# Minibinder variants against an F5/8 type C domain-containing protein

Target, an F5/8 type C domain-containing protein or one domain of it: MLPENLTAVVARNEIWTGESATEPYEAGWAKEAVVFVRALKEPKGALPKARIEISADGMHWAPEGSEFALPGAKDAVVFQRVAHFGNFLRVAASLPTGAEIVVLVTLHLKA

Starting minibinder, 88 residues: HLRRLSDLSREEIERAVEEAREKARKLVGIDDYEIDFRVTIPNIEYEPEDVIKFRAYARSELEKLRLPVLYTVYAKGDRVTIQIVKIQ

This is the structural model for those sequences.
Amino acid sequence: MLPENLTAVVARNEIWTGESATEPYEAGWAKEAVVFVRALKEPKGALPKARIEISADGMHWAPEGSEFALPGAKDAVVFQRVAHFGNFLRVAASLPTGAEIVVLVTLHLKA
Amino acid sequence: HLRRLSDLSREEIERAVEEAREKARKLVGIDDYEIDFRVTIPNIEYEPEDVIKFRAYARSELEKLRLPVLYTVYAKGDRVTIQIVKIQ
Repeated sequence: MLPENLTAVVARNEIWTGESATEPYEAGWAKEAVVFVRALKEPKGALPKARIEISADGMHWAPEGSEFALPGAKDAVVFQRVAHFGNFLRVAASLPTGAEIVVLVTLHLKA
Repeated sequence: HLRRLSDLSREEIERAVEEAREKARKLVGIDDYEIDFRVTIPNIEYEPEDVIKFRAYARSELEKLRLPVLYTVYAKGDRVTIQIVKIQ
């Protein structure tokens, strides 16, 4: 039986600086997802928006189009809904010099 | 100097899959859906078609266990990973 819902942690206690992205997740069975990003420590510097990216193979990525603010304080949580993403999902951000965020990124996927 | 995924022996591939079986069995007994287990092949280079082929093989073998988990295989950097996540 295919899963009806699943929680996947795609970045656990990761320090994001520079070009950062979550581990690819194969989400092709799911119709929709909610992406959660929690800051585990007080962020540093000017945080960019995060973006959702999709991929057919988990190795070649295209922008999905959604962008959202990263959490701006320790223990803050932000989210982004995404659907119609095809197969692989990831969350990516291009942090400028001096910016840093330690993240927990979770996907909640539903069939 | 990285090894190519396509150059791994059958024995090396089977060792990774067997480690994933053991981790999948252990994961079922853990009462936390945010915990996952991973098997990583390090110091590896790969072409997309080889990752797709390895993914198909590993998933097919692991799904024979019929455990309430999902297996996903991805490549990032110089590593190929089998990730095991509990179904809720």

The site includes the target's N-terminal stretch, from P3 to R12, and a loop running from A21 to W29, where acidic E23 and E26 flank P24 and Y25. Target D57, M59, H60 and F88 form a further patch. The starting binder meets the first two regions mainly with its strands and loops, and the patch mainly with helix 2.

All structures here are computer models, and each effect on binding is a prediction drawn from them rather than a measurement. Each step applies one or two changes to the template, the best design so far, and is compared with it.

## The target's N-terminal stretch and its surroundings

Step 1 makes the binder loop change E34L, which comes out ahead in the prediction. The glutamate lies against target V9, while the leucine rests on target T7, and both keep a backbone hydrogen bond to target R12. Since the glutamate has no salt bridge to the target, a nonpolar side chain may simply be cheaper to shield from water here. L34 enters the template.

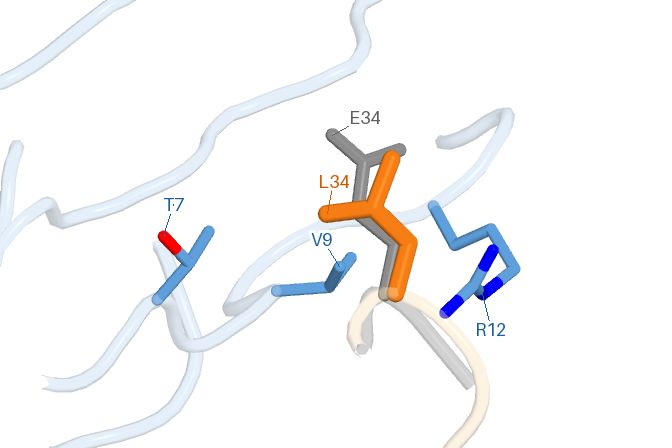
E34L beside target T7, V9 and R12, with the old side chain in gray, the new one in orange and target residues in blue. In every panel, a dashed line is a polar contact in that particular model; only those that persist from model to model count as bonds in the text.

Step 2 pairs R55I in helix 2 with I87M in the binder's C-terminal loop, and the design ranks lower. Binder R55 hydrogen-bonds to the backbone of target D57 and leans on F88, whereas isoleucine only grazes target E26 and F88. Methionine at 87 keeps the contacts with target M1 and P3. Losing the arginine is the likelier cause, though the changes are not separated. Neither is kept.

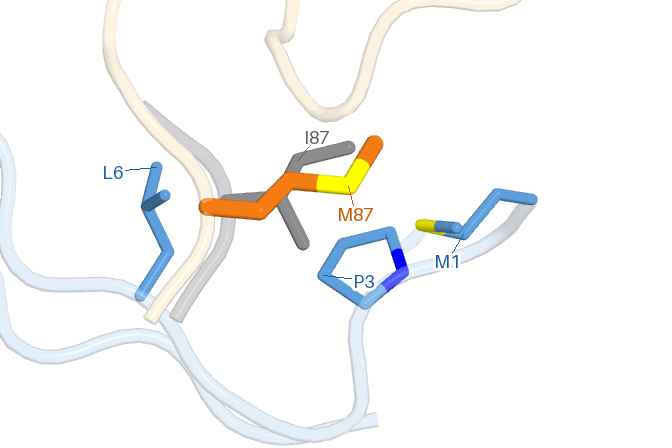
I87M with target M1, P3 and L6.

Step 3 changes strand 2 with L70R and Y74W, and predicted affinity increases greatly. Binder R70 retains the leucine's contacts with target L6 and W29 and adds a salt bridge to E4, as arginine can offer both a nonpolar stem and a charged tip. Binder W74 covers target E23 and P24 as the tyrosine does, but without the hydrogen bond to E23. The salt bridge is a plausible source of the gain, but the result belongs to the pair. Both changes are carried forward.

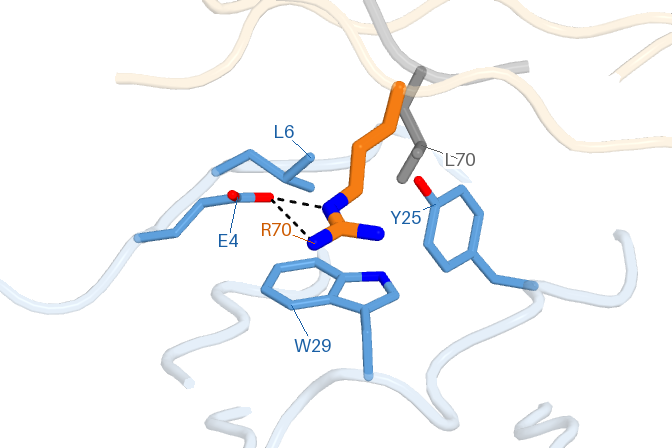
L70R among target E4, L6, Y25 and W29.

Step 4, I87R in the C-terminal loop, leaves the ranking about the same. The isoleucine touches target E4 in this template, and the arginine adds a salt bridge to that contact, while binder L34 loses touch with target T7. A further charge may be worth little because binder R70 already pairs with that glutamate. The template keeps I87.

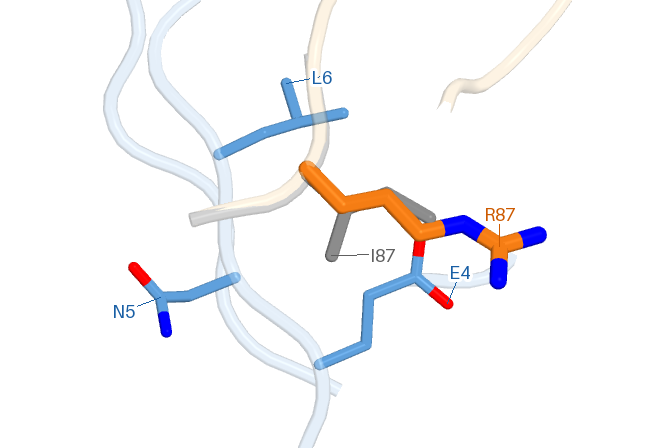
I87R next to target E4, N5 and L6.

Step 5 combines the loop changes D36F and Q88S, and is strongly disfavored by the calculation. In the template, D36 only brushes target V9 and R12. Binder Q88 does much more: it lies along target N5 and L6, pairs backbones with N5, and hydrogen-bonds to both the backbone and side chain of T7. The variant cannot be placed reliably on the target, so its contacts are unknown. Serine may be too short or phenylalanine poorly accommodated, and both are dropped.

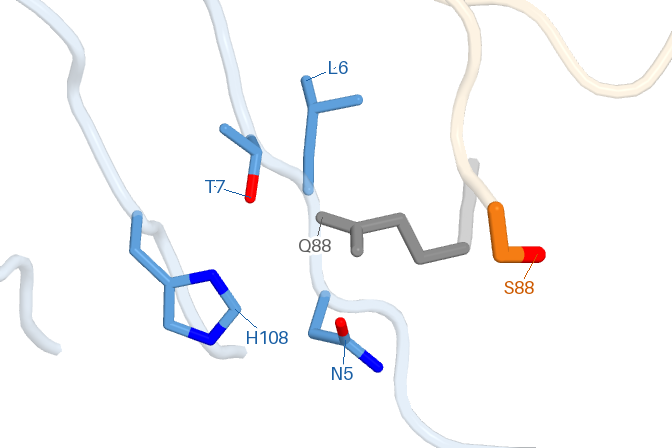
Q88S with target N5, L6, T7 and H108.

With V85K in strand 3, step 6 comes out behind in the prediction. The valine sits against target L6, and the lysine extends this to A8 and a hydrogen bond with the T7 backbone. However, binder L34 loses its contacts with target V9 and R12, and binder R38 its bond to the V9 backbone. The longer side chain seems to gain local contacts by unsettling others. V85 stays.

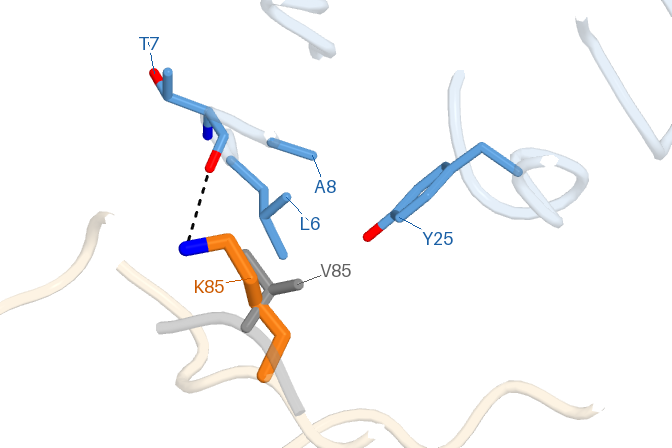
V85K beside target L6, T7, A8 and Y25.

## The target's acidic loop and the contacts on either side

Step 7 introduces R55V in helix 2 and T72R in strand 2, and ranks far lower. Valine at 55 gives up target F88 and finds no lasting partner. Arginine at 72 stays against target Y25 but trades the threonine's hydrogen bond with E26 for a salt bridge with E23. Binder K76 also gains a salt bridge, to target E14, yet binder L34 and R38 lose the same contacts as in step 6. The new charge pairs apparently do not offset these losses, and the template stands.

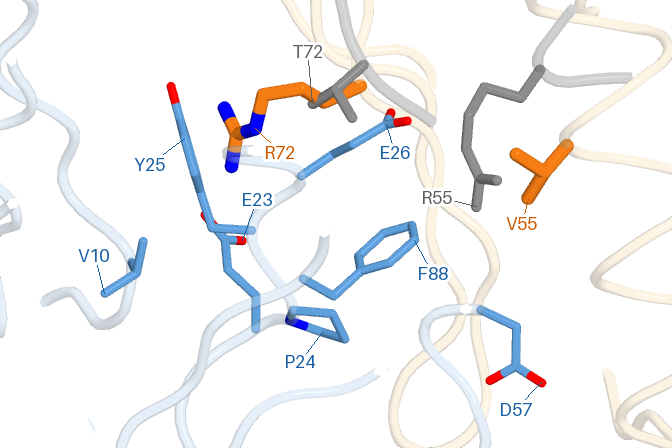
T72R and R55V with target E23, Y25, E26, D57 and F88.

In step 8, R70L and T72Y on strand 2 make predicted affinity decrease sharply. Leucine at 70 touches only target P3, in place of the arginine's salt bridge to E4 and contacts with L6 and W29. Tyrosine at 72 hydrogen-bonds to target Y25 and W29 instead of E26, and binder R38 loses its bond to the target V9 backbone. The missing charge, the added bulk or both could be responsible. Neither change is kept.

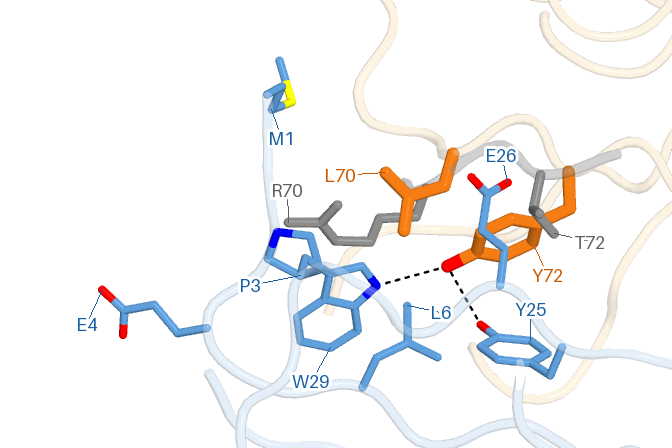
R70L and T72Y with target P3, E4, L6, Y25, E26 and W29.

Step 9 takes W74L in strand 2 with I87E in the C-terminal loop, and falls far behind in the prediction. The template's W74 covers target E23 and P24, and its I87 touches target E4. No dependable model of the variant complex emerges, so only general chemistry offers a reason: leucine lacks a broad ring face, and glutamate would put like charges together at target E4. Both changes are discarded.

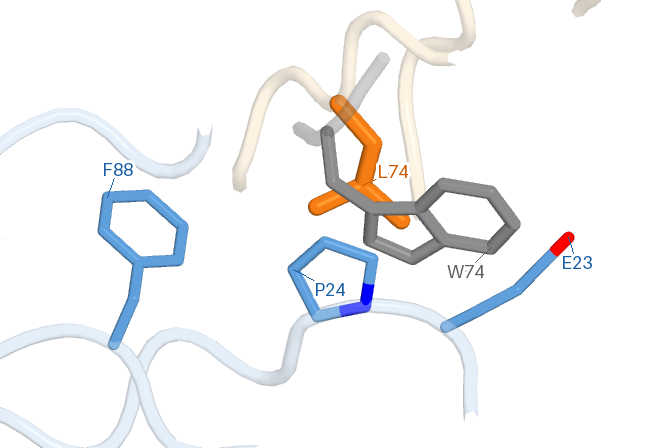
W74L near target E23, P24 and F88.

Step 10 changes only the binder's C-terminal residue, Q88V, and the calculation disfavors it. Valine preserves the contact and backbone pairing with target N5, but loses L6 and the hydrogen bonds to T7. Binder L34 also parts from target T7. Because this change stands alone, it suggests that the reach and amide group of glutamine matter. The template retains Q88.

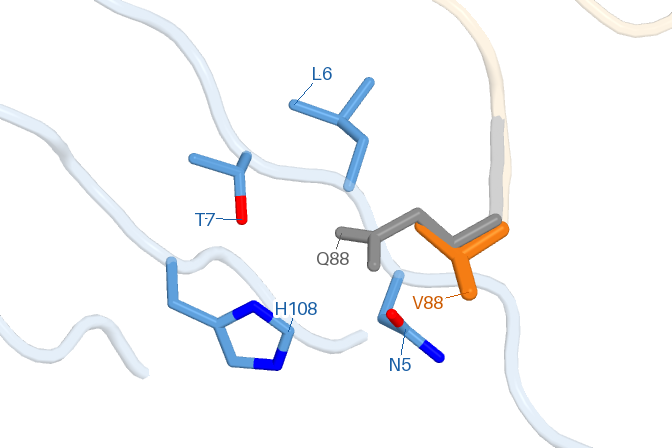
Q88V alongside target N5, L6, T7 and H108.

Step 11 joins the loop change Y33F to R70L in strand 2, and ranks much lower. Binder Y33 rests on target T7, which the phenylalanine scarcely reaches. Leucine at 70 contacts target P3, L6 and W29 but cannot form the salt bridge to E4. Binder T72 and Q83 also leave target Y25, and binder R38 loses its bond to target V9. Together with steps 3 and 8, this points to the value of R70, although it never changes alone. The template is unaltered.

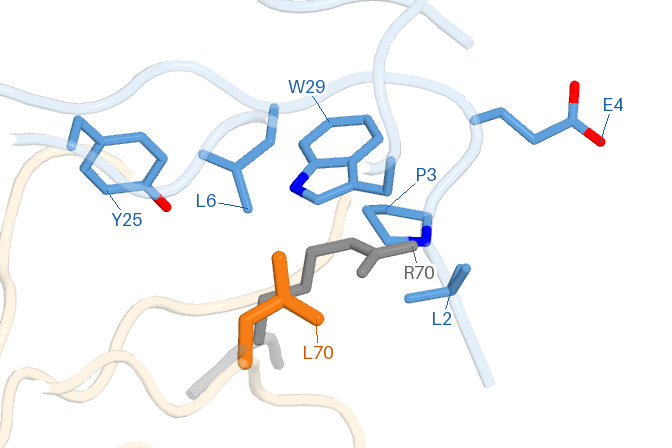
R70L among target P3, E4, L6, Y25 and W29.

For step 12, R55L in helix 2 and T72Y in strand 2, the decrease in predicted affinity is large. The template has R55 against target F88, and its T72 touches target Y25 and hydrogen-bonds to E26. The variant's placement is too uncertain to show what replaces these contacts. As in step 7, losing R55 coincides with enlarging residue 72, so the effects cannot be told apart. Neither change carries forward.

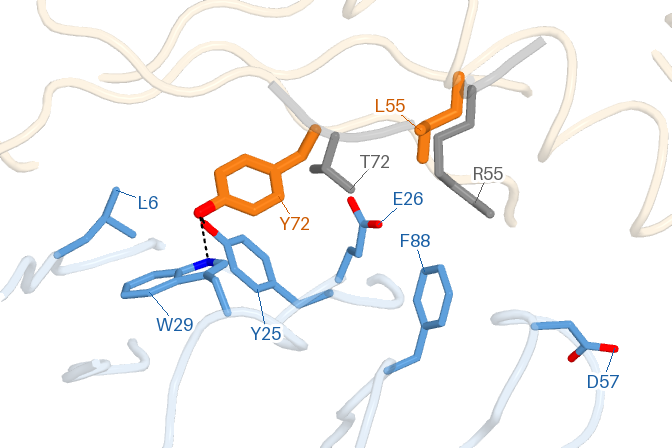
T72Y and R55L with target Y25, E26, W29, D57 and F88.

Step 13 applies T72N and W74F to strand 2, and is favored by the calculation. Binder N72 keeps the contact with target Y25 and hydrogen-bonds to the backbone of P24 and E26, where threonine bonds only to E26. Binder F74 covers target E23 and P24 as tryptophan does. Elsewhere, binder Q83 trades target Y25 for a bond to the V9 backbone, and binder Y46 leaves target M59. A small amide may suit the target loop's backbone, though the smaller ring could also contribute. Both changes join the template.

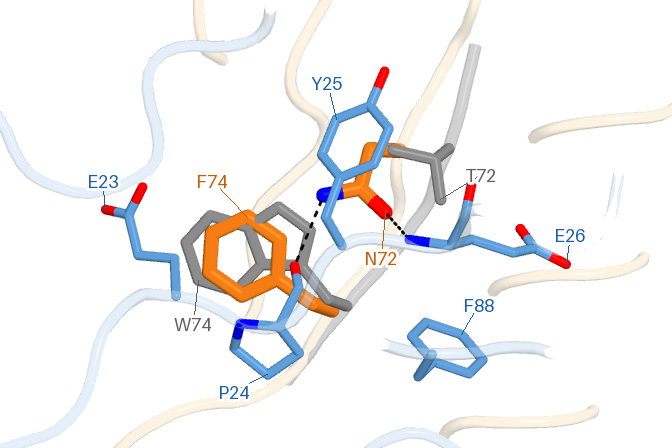
T72N and W74F beside target E23, P24, Y25 and E26.

## The rim and center of the interface

Step 14 places tyrosines in a loop and in strand 2, L34Y and F74Y, and the design ranks lower. Binder Y34 keeps the leucine's contacts with target T7 and R12 and also reaches T106. Binder Y74 adds a hydrogen bond to target E23 while still covering E23 and P24. These added contacts do not explain the result, although taking hydroxyl groups out of water may carry a cost. L34 and F74 remain.

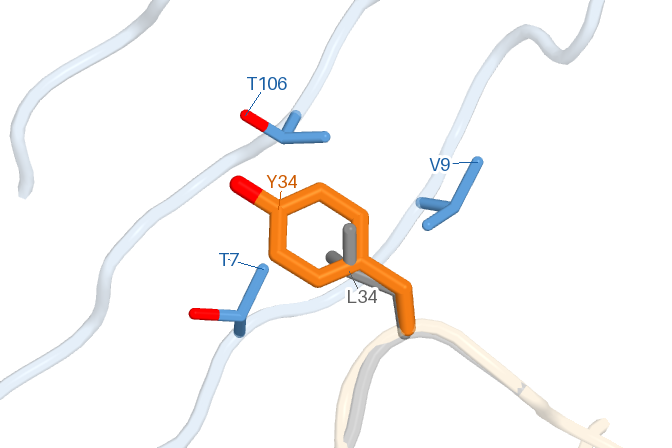
L34Y with target T7, V9 and T106.

Step 15, P48A in helix 2 with K76R in strand 2, comes out about level in the prediction. Alanine holds the proline's contact with target M59 but not H60. Arginine keeps the lysine's bond to the target A21 backbone, loses P24, and adds salt bridges to E14 and E23. The gains and losses may cancel, or each may be small. The template does not change.

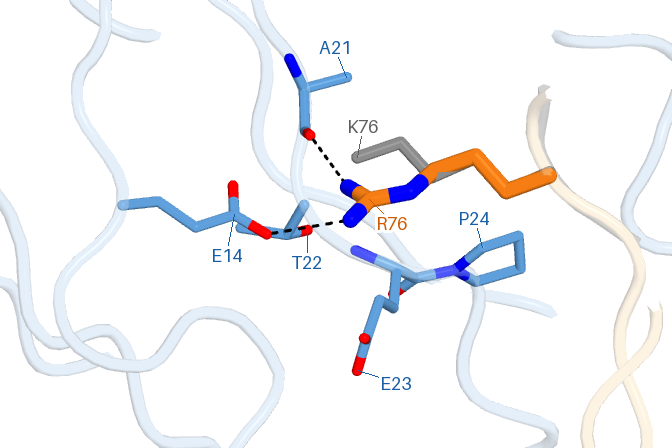
K76R near target E14, A21, T22, E23 and P24.

Step 16 makes the loop changes I35V and Y46S, and predicted affinity is essentially unchanged. Binder residue 35 only skims target R12 in either form, and neither tyrosine nor serine at 46 has a consistent target contact here. That fits a minor role for both side chains in this template. The changes are not adopted.

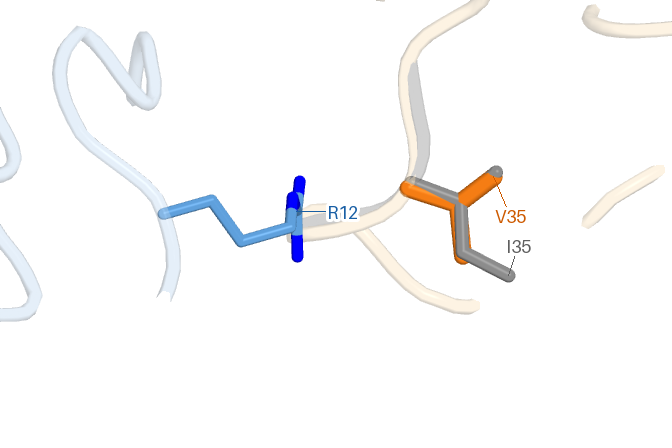
I35V beside target R12.

Step 17 puts N72D and F74R on strand 2, and the calculation heavily disfavors the pair. In the template, N72 bonds to the backbone of target P24 and E26, and F74 covers target E23 and P24. The variant yields no trustworthy bound arrangement. Aspartate cannot donate hydrogen bonds as asparagine does and would bring negative charge to an acidic loop, while arginine removes the aromatic ring, so either could contribute. Neither is kept.

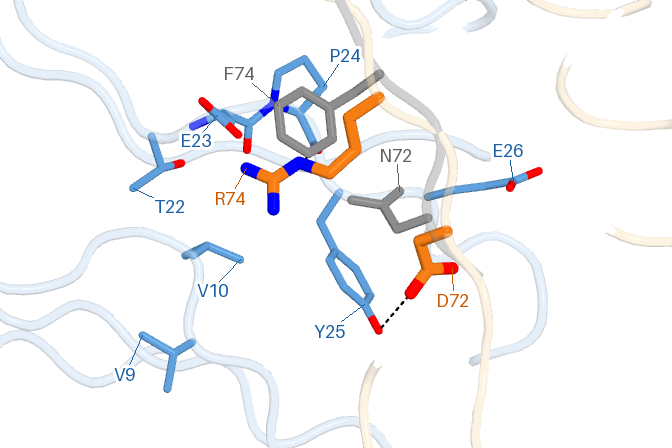
F74R and N72D with target T22, E23, P24, Y25 and E26.

## The whole interface

The best design overall is the template from step 13. It carries E34L, L70R, T72N and Y74F relative to the start, ranks far higher than the start, and has a confidently modelled interface.

Its sequence: HLRRLSDLSREEIERAVEEAREKARKLVGIDDYLIDFRVTIPNIEYEPEDVIKFRAYARSELEKLRLPVRYNVFAKGDRVTIQIVKIQ

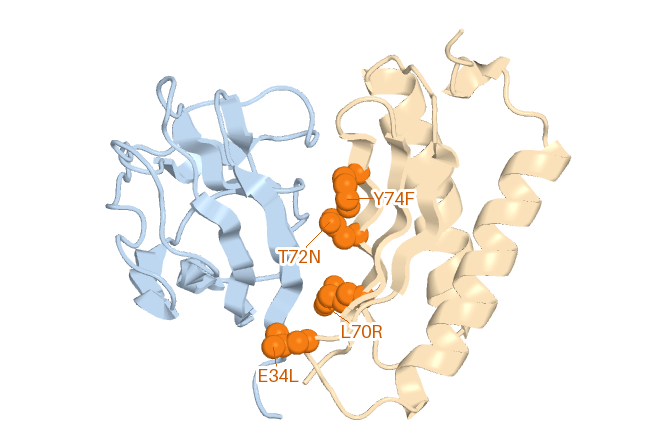
The whole final complex, with the target in pale blue, the binder in pale orange and the side chains that differ from the start as orange spheres.

The predictions favor a binder whose strand 2 presents arginine at 70 to pair with target E4 while lying over L6 and W29, a small neutral polar residue at 72 to bond with the acidic loop, and an aromatic ring at 74 over target E23 and P24. Asparagine with phenylalanine is the best combination tried at 72 and 74. These preferences all rest on paired changes.

Along the target's N-terminal stretch, single changes support leucine at binder position 34, compact valine at 85, and glutamine at 88 to hydrogen-bond with target T7. In helix 2, the favored designs keep R55, which reaches target D57 and F88. Binder D36, R38 and R59 form modelled salt bridges with target R12, E23 and E26 respectively, though none is tested alone.

The calculation disfavors the variants that replace R55 or R70 with aliphatic residues, put a bulky or charged residue at 72, remove the ring at 74, or shorten Q88. It tolerates the changes tried at binder positions 35, 46, 48 and 76. An extra salt bridge or hydrogen bond does not reliably raise predicted affinity, particularly when the binder's backbone-directed contacts around target V9 and R12 are lost in exchange.